User: A tyrosine on one strand of the target, with an arginine two positions away, marks this site on a deazaflavin-dependent oxidoreductase of the nitroreductase family, from an Anaerolineales bacterium. The binder is a nanobody.

Target sequence: MEQQLDEGLKQDRTIDITTIGRTTGAKRRIEIWFFNIDGRIYITGSPGTRGWYANMLANPKITFHLKCTVRGDIPGRAYPVTDTKERQRVLLAIFDELDGDRDLDMWITRSPLVEVDPCMDKVEIC

Starting nanobody: QVQLQESGGGLVQAGSSLRLACAATGSGFSDLHLGWYRQAPGKQRGMVAIIRHNGYREYADSVKGRFTISRDNAKNTVYLQMNSLKPEDTATYYCHARNPRVYLLPLEERDYWGQGTQVTVSS

Predicted complex (target, then binder):
């Protein structure tokens, strides 16, 4: 189970996540991409405001719902990546995995970017 | 492999300050998330404060504004400065380290716990 979940986190891209609504406290489930960059898990989006990002800033608890390589739910905590040099390094690595051209400077300055710490079966420390 | 040793606990009066330290041995300290958790008798262990590998800090609501977590990567040490202590803060405080990287590692190689240090706050 845990090794299969690790393999999903290592290989998959498309996932559902559940966040806690900033205003309502209600669970919000959406489909999104995640990126495993050298063992660290990231979520980003195009420049601009995003509801999932606002939710994560207000409450860092999320759930990954793996649905490709393996099906399973992984609790985790998300926190923003705000340092410009770290954002550049991570976004360049993400862009290397994607097709198409993107405005790197716009993404460094305006895109939401979070790192996720998956808790596996350690719910008490999440 | 990481080993953790807490120090700085004790018996203090309400309103006092105390500083916990947790020294780590082993490699890779700067890559780890570090934290302090506490457990009072009959209660579950709960998060007090976390400091991520990149310095991002998070606190339990009950300690915000009173406690400060910090790390010194040169000394392989994480600290918890506890100000304005209350009797409700009485607990065993545990140092925790976590490797956030998603690798095929056994559970005992991802999470490390200290033995705990007692903090008792008298009224």
């Amino acid at each position: 189970m845990e090794q299969q979940l690790d393999e999903g986190l290592k290989q998959d891209r498309t996932i559902d996540i559940t966040t806690i609504g900033r205003t309502t406290g209600a669970k919000r489930r959406i489909e999104i991409w995640f990126f495993n960059i050298d063992g660290r898990i990231y979520i980003t989006g195009s420049p601009g405001t995003r509801g999932w990002y606002a939710n994560m800033l207000a409450n860092p608890k999320i759930t990954f719902h793996l649905k490709c390589t393996v099906r399973g739910d992984i609790p985790g905590r998300a926190y923003p990546v705000t340092d410009t040099k770290e954002r550049q390094r991570v976004l360049l690595a993400i862009f290397d995995e994607l097709d198409g051209d993107r405005d790197l400077d716009m993404w460094i300055t305006r895109s939401p970017l979070v790192e996720v710490d998956p808790c596996m079966d350690k719910v008490e420390i999440c | 492999q990481v080993q953790l040793q807490e120090s700085g606990g004790g018996l203090v009066q309400a309103g006092s300050s105390l500083r916990l330290a947790c020294a780590a041995t082993g490699s890779g300290f700067s890559d780890l998330h570090l934290g302090w958790y506490r457990q009072a008798p009959g209660k579950q262990r709960g998060m007090v404060a976390i400091i991520r590998h990149n310095g991002y800090r998070e606190y339990a609501d009950s300690v915000k504004g009173r406690f400060t977590i910090s790390r010194d990567n040169a000394k392989n040490t994480v600290y918890l400065q506890m100000n304005s202590l209350k009797p409700e803060d009485t607990a065993t405080y545990y140092c925790h380290a976590r490797n956030p990287r998603v690798y095929l590692l056994p559970l005992e190689e991802r999470d490390y716990w200290g033995q705990g240090t007692q903090v008792t706050v008298s009224s």

How do they meet?

Model: The nanobody's CDR1 and CDR2 loops cover the target's Tyr79, Arg77 and Arg40, while CDR3 reaches its Asp117, first helix and C-terminal tail. Numbering is sequential along each chain, not an antibody scheme. All structures and outcomes here are computed, with no binder made or tested. Each mutant is compared with the template, the best design so far.

User: What happens with glutamate 58 to aspartate in CDR2, plus tyrosine 103 to arginine in CDR3?

Model: The pair is predicted to impair binding. In the template, Glu58 forms a salt bridge with the target's Arg77, and Tyr103 rests against its Gly39. The mutant cannot be placed reliably, and neither replacement can be singled out.

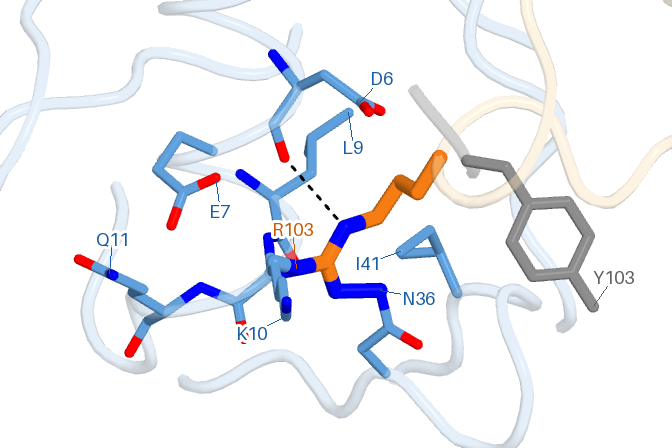
Tyrosine 103 to arginine near target Lys10 and Asn36, with the old side chain gray, the new one orange and the target's residues blue. Throughout, dashed lines are the polar contacts of just the one model drawn; some don't hold up in repeat predictions, and the text doesn't count them.

User: And glutamate 58 to glutamine alone?

Model: This is predicted to impair binding too. Glutamine has a similar size but no charge to pair with the target's Arg77. That suggests the charge matters, though the mutant's position is uncertain.

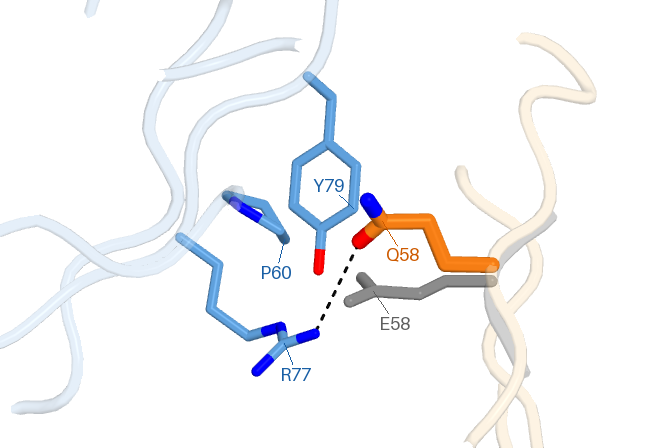
Glutamate 58 to glutamine, with target Pro60, Arg77 and Tyr79.

User: What about aspartate 31 to proline in CDR1, with glutamate 58 to histidine?

Model: Together they are predicted to impair binding. Both remove an acid that pairs with a target arginine, Arg40 and Arg77 respectively. No dependable model of the complex emerges, and their effects cannot be separated.

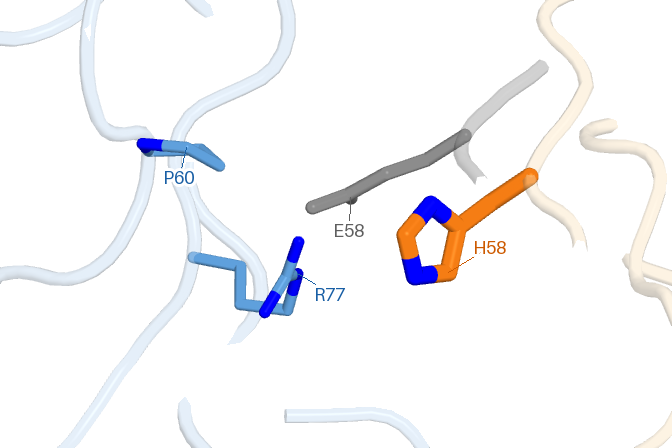
Glutamate 58 to histidine, with target Pro60 and Arg77.

User: How does tyrosine 56 to arginine fare in CDR2?

Model: It is predicted to impair binding. The template's ring lies against the target's Tyr79 and Pro80. A flexible, charged chain probably suits that surface less well, although its placement is unresolved.

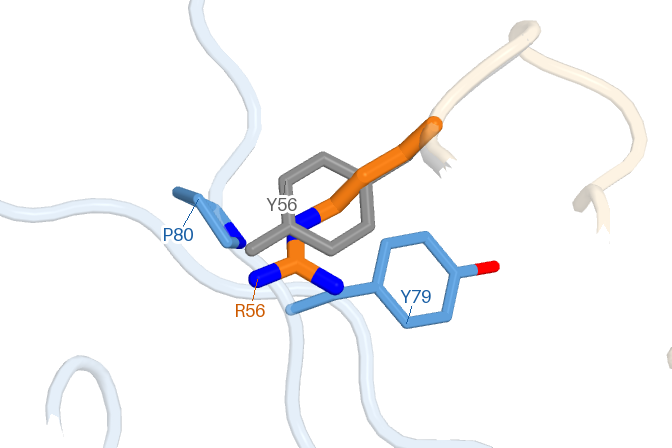
Tyrosine 56 to arginine, with target Tyr79 and Pro80.

User: And arginine 98 to threonine in CDR3?

Model: Predicted binding is essentially unchanged, so the template stays. Arg98 pairs with the target's Asp117, hydrogen-bonds to its Pro118 backbone and touches its Ile125; threonine makes no lasting contact. The binder's His33 also loses contacts, but its Arg52 gains a salt bridge to target Glu115, which may compensate.

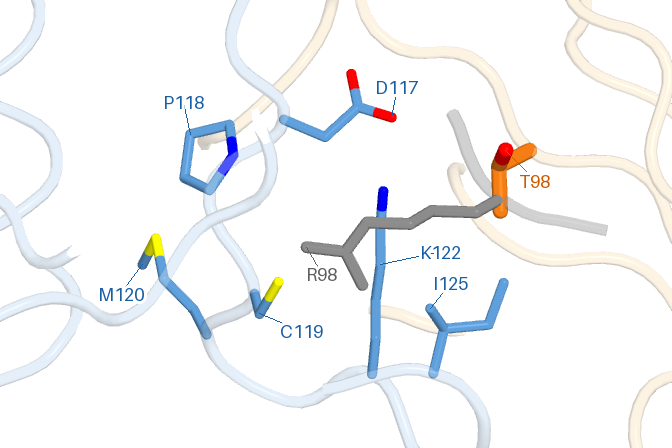
Arginine 98 to threonine, with target Asp117, Pro118 and Ile125.

User: What does glutamate 109 to asparagine do in CDR3?

Model: It is predicted to improve binding greatly, and this mutant becomes the template. Neither side chain holds a steady contact with the target. The binder's His53 gains a hydrogen bond to target Arg40, while its Glu108 nears the like-charged target Glu2. These contacts do not explain so large a gain.

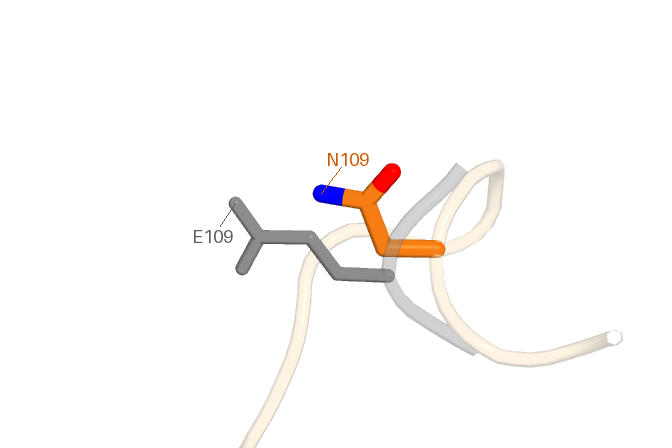
Glutamate 109 to asparagine, with no target residue close enough to draw.

User: What about aspartate 31 to methionine, with aspartate 111 to glycine in CDR3?

Model: This combination is predicted to impair binding severely. Methionine cannot keep the salt bridge to the target's Arg40, and glycine removes a side chain that lies against its Lys122. Either could matter, and the mutant's docking is unreliable.

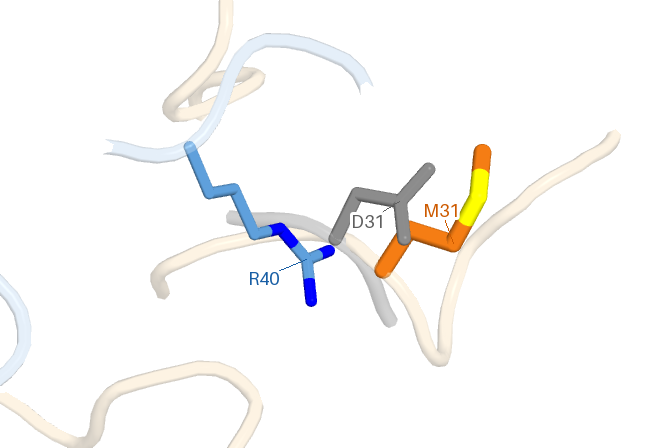
Aspartate 31 to methionine, with target Arg40.

User: And histidine 96 to aspartate in CDR3?

Model: That replacement is predicted to impair binding sharply. His96 sits against the target's Ile125, as do the framework's Tyr37 and Trp113. A charge beside this hydrophobic side chain is plausibly costly, though no trustworthy arrangement shows it.

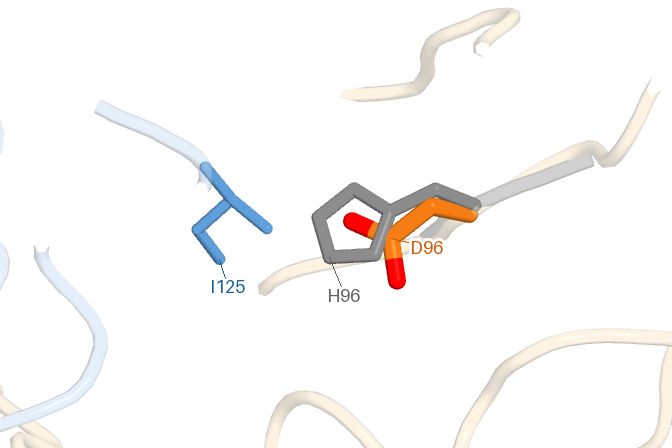
Histidine 96 to aspartate, with target Ile125.

User: How about arginine 52 to threonine in CDR2?

Model: The mutant is predicted to improve binding substantially and is the new template. Arg52 pairs with the target's Asp117 but also sits near its positive Arg77. Threonine gives up both while still touching target Tyr79, which the binder's Ile50 now reaches too. The binder's Arg98 gains a salt bridge to target Asp121. Less repulsion and crowding may outweigh the lost charge pair.

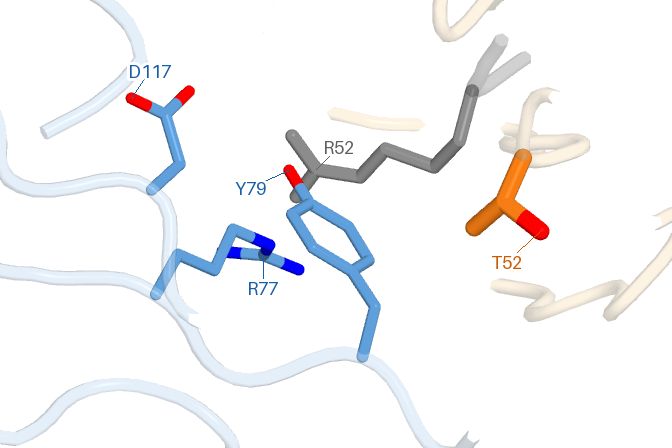
Arginine 52 to threonine, with target Arg77, Tyr79 and Asp117.

User: What happens with arginine 98 to methionine?

Model: It is predicted to impair binding heavily. Arg98 now pairs with both Asp117 and Asp121 of the target and touches its Ile125; methionine only lies against Asp117. Since threonine is tolerated in the starting design, the arginine may matter more once it serves both acids and Arg52 is gone.

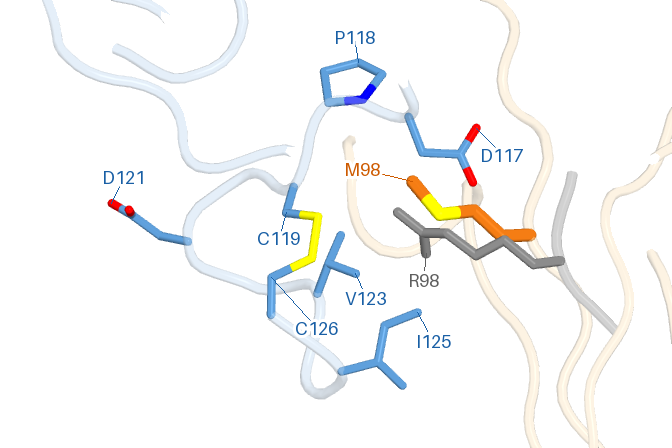
Arginine 98 to methionine, with target Asp117, Asp121 and Ile125.

User: And tyrosine 103 to isoleucine?

Model: Here the change is predicted to impair binding greatly. Tyr103 contacts the target's Lys10 and Gly39 and hydrogen-bonds to the Gly39 backbone. Isoleucine merely grazes target Asp6, and the binder's Val102 loses target Met120. The ring's reach and hydroxyl probably help seat the loop.

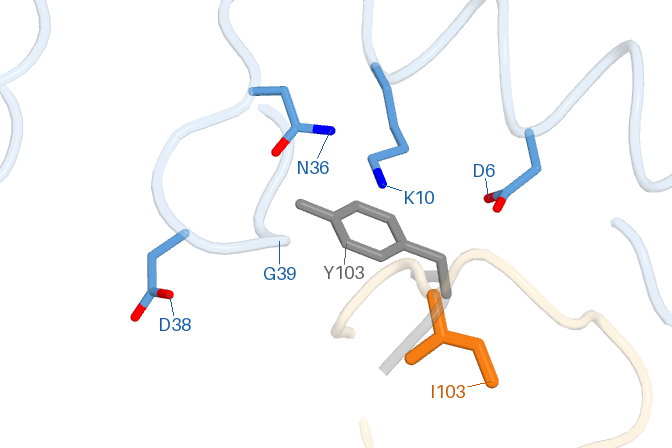
Tyrosine 103 to isoleucine, with target Asp6, Lys10 and Gly39.

User: What about proline 100 to alanine with valine 102 to serine, both in CDR3?

Model: These are predicted to improve binding, and both enter the template. Pro100 lies against the target's Asp117, whereas alanine only brushes its Arg40 and Glu115. Val102 contacts target Gly39, Ile41, Pro118 and Met120; serine instead hydrogen-bonds to Asp117. The binder's Tyr103 gains target Leu9 and Ile41, apparently taking over the valine's place. Neither replacement can be credited alone.

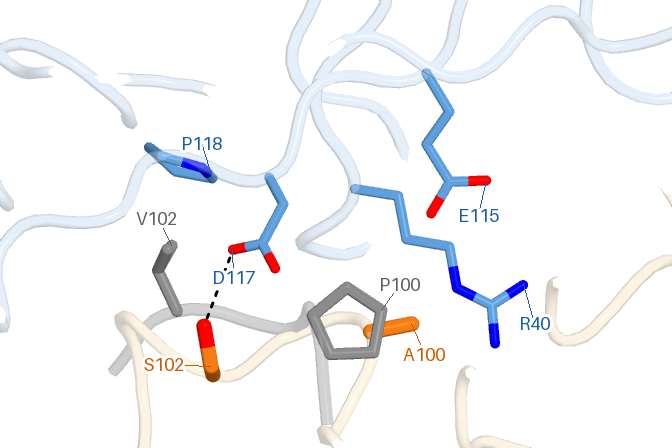
Proline 100 to alanine and valine 102 to serine, with target Arg40, Glu115, Asp117 and Pro118.

User: How does tyrosine 56 to arginine fare on this template?

Model: It is predicted to impair binding, this time severely. Tyr56 now rests on the target's Pro80 and Thr82. Losing that ring contact is a likely cause, but the mutant again has no credible docked position.

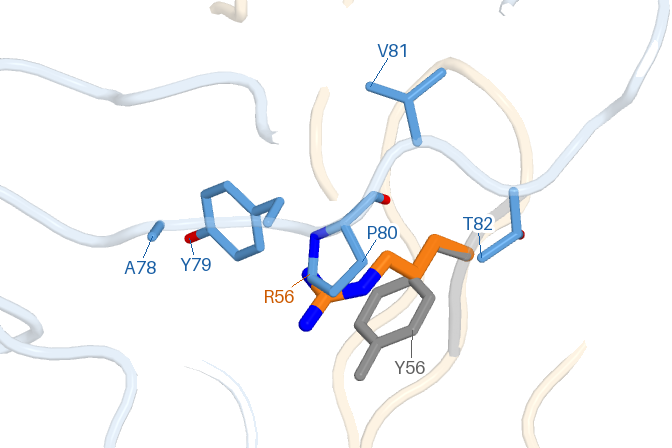
Tyrosine 56 to arginine, with target Tyr79, Pro80 and Thr82.

User: And tyrosine 56 to asparagine?

Model: Asparagine is also predicted to impair binding. It hydrogen-bonds to the target's Thr82 and Pro80 backbone, but those bonds apparently cannot replace the ring's broad packing.

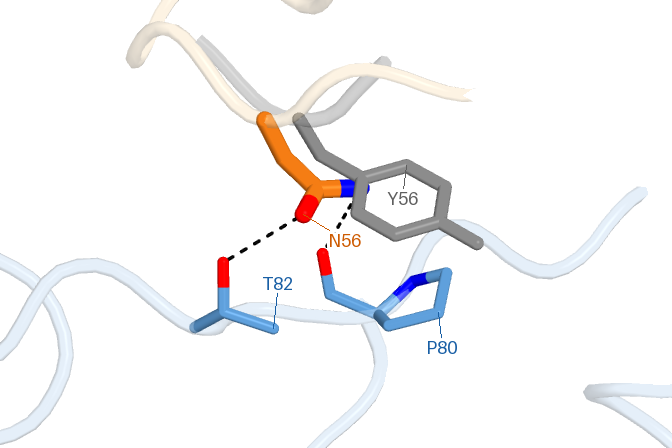
Tyrosine 56 to asparagine, with target Pro80 and Thr82.

User: What about aspartate 31 to tyrosine?

Model: On its own, it is predicted to impair binding strongly. The salt bridge with the target's Arg40 gives way to a glancing touch. This isolates position 31 and suggests that it needs a negative charge.

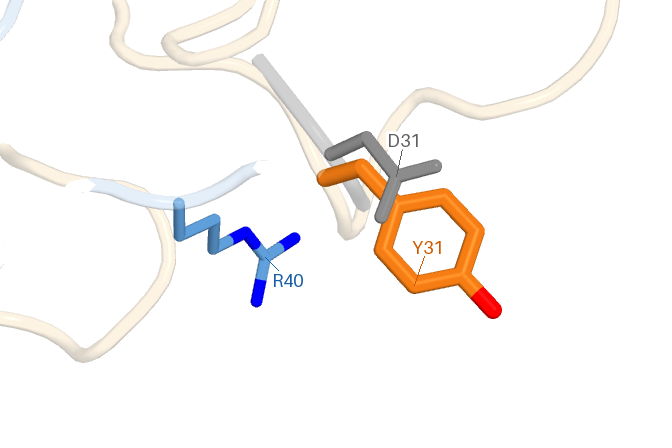
Aspartate 31 to tyrosine, with target Arg40.

User: And tyrosine 103 to arginine with aspartate 111 to lysine?

Model: The two are predicted to impair binding drastically. Tyr103 now nestles among the target's Leu9, Ile41, Pro118 and Met120, hydrogen-bonding to its Asn36 and Gly39 backbone. Arginine seems ill suited to that largely nonpolar pocket. Lysine could relieve Asp111's repulsion from target Asp121, but the mutant's placement is doubtful and the effects are inseparable.

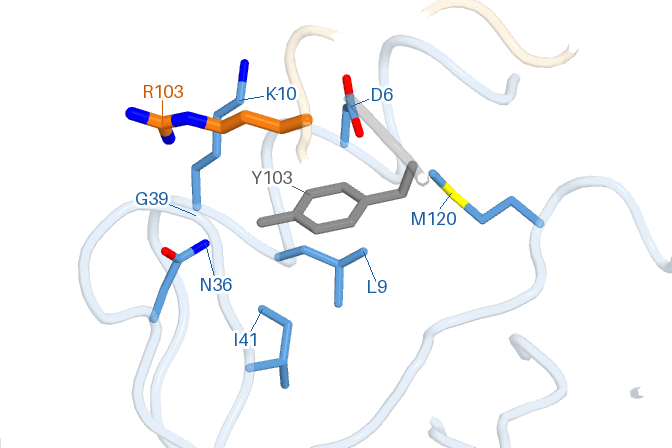
Tyrosine 103 to arginine, with target Leu9, Asn36, Ile41 and Met120.

User: Which design comes out best?

Model: The template carrying arginine 52 to threonine, proline 100 to alanine, valine 102 to serine and glutamate 109 to asparagine. It is predicted to improve binding greatly over the start, with a confidently modelled interface.

Its sequence: QVQLQESGGGLVQAGSSLRLACAATGSGFSDLHLGWYRQAPGKQRGMVAIITHNGYREYADSVKGRFTISRDNAKNTVYLQMNSLKPEDTATYYCHARNARSYLLPLENRDYWGQGTQVTVSS

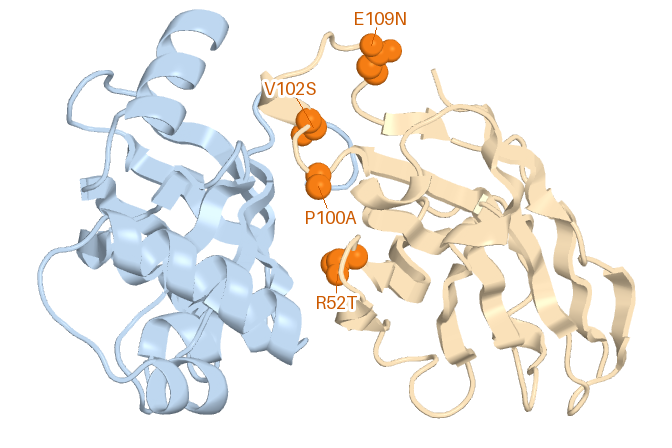
The whole final complex, with the target pale blue, the binder pale orange and side chains that differ from the start as orange spheres.

User: What does this target want from a binder?

Model: The predictions favor acids at binder positions 31 and 58, facing the target's Arg40 and Arg77. They favor tyrosine at 56, against target Pro80, and at 103, in the pocket around target Ile41. Histidine at 96 suits target Ile125, and arginine at 98 suits target Asp117 and Asp121 once position 52 is small and neutral. Alanine 100 and serine 102 are favored as a pair, and asparagine 109 for reasons the contacts leave open.

They argue against removing either acid, replacing either tyrosine, putting an acid beside the target's Ile125, or crowding its Arg77 with another positive charge.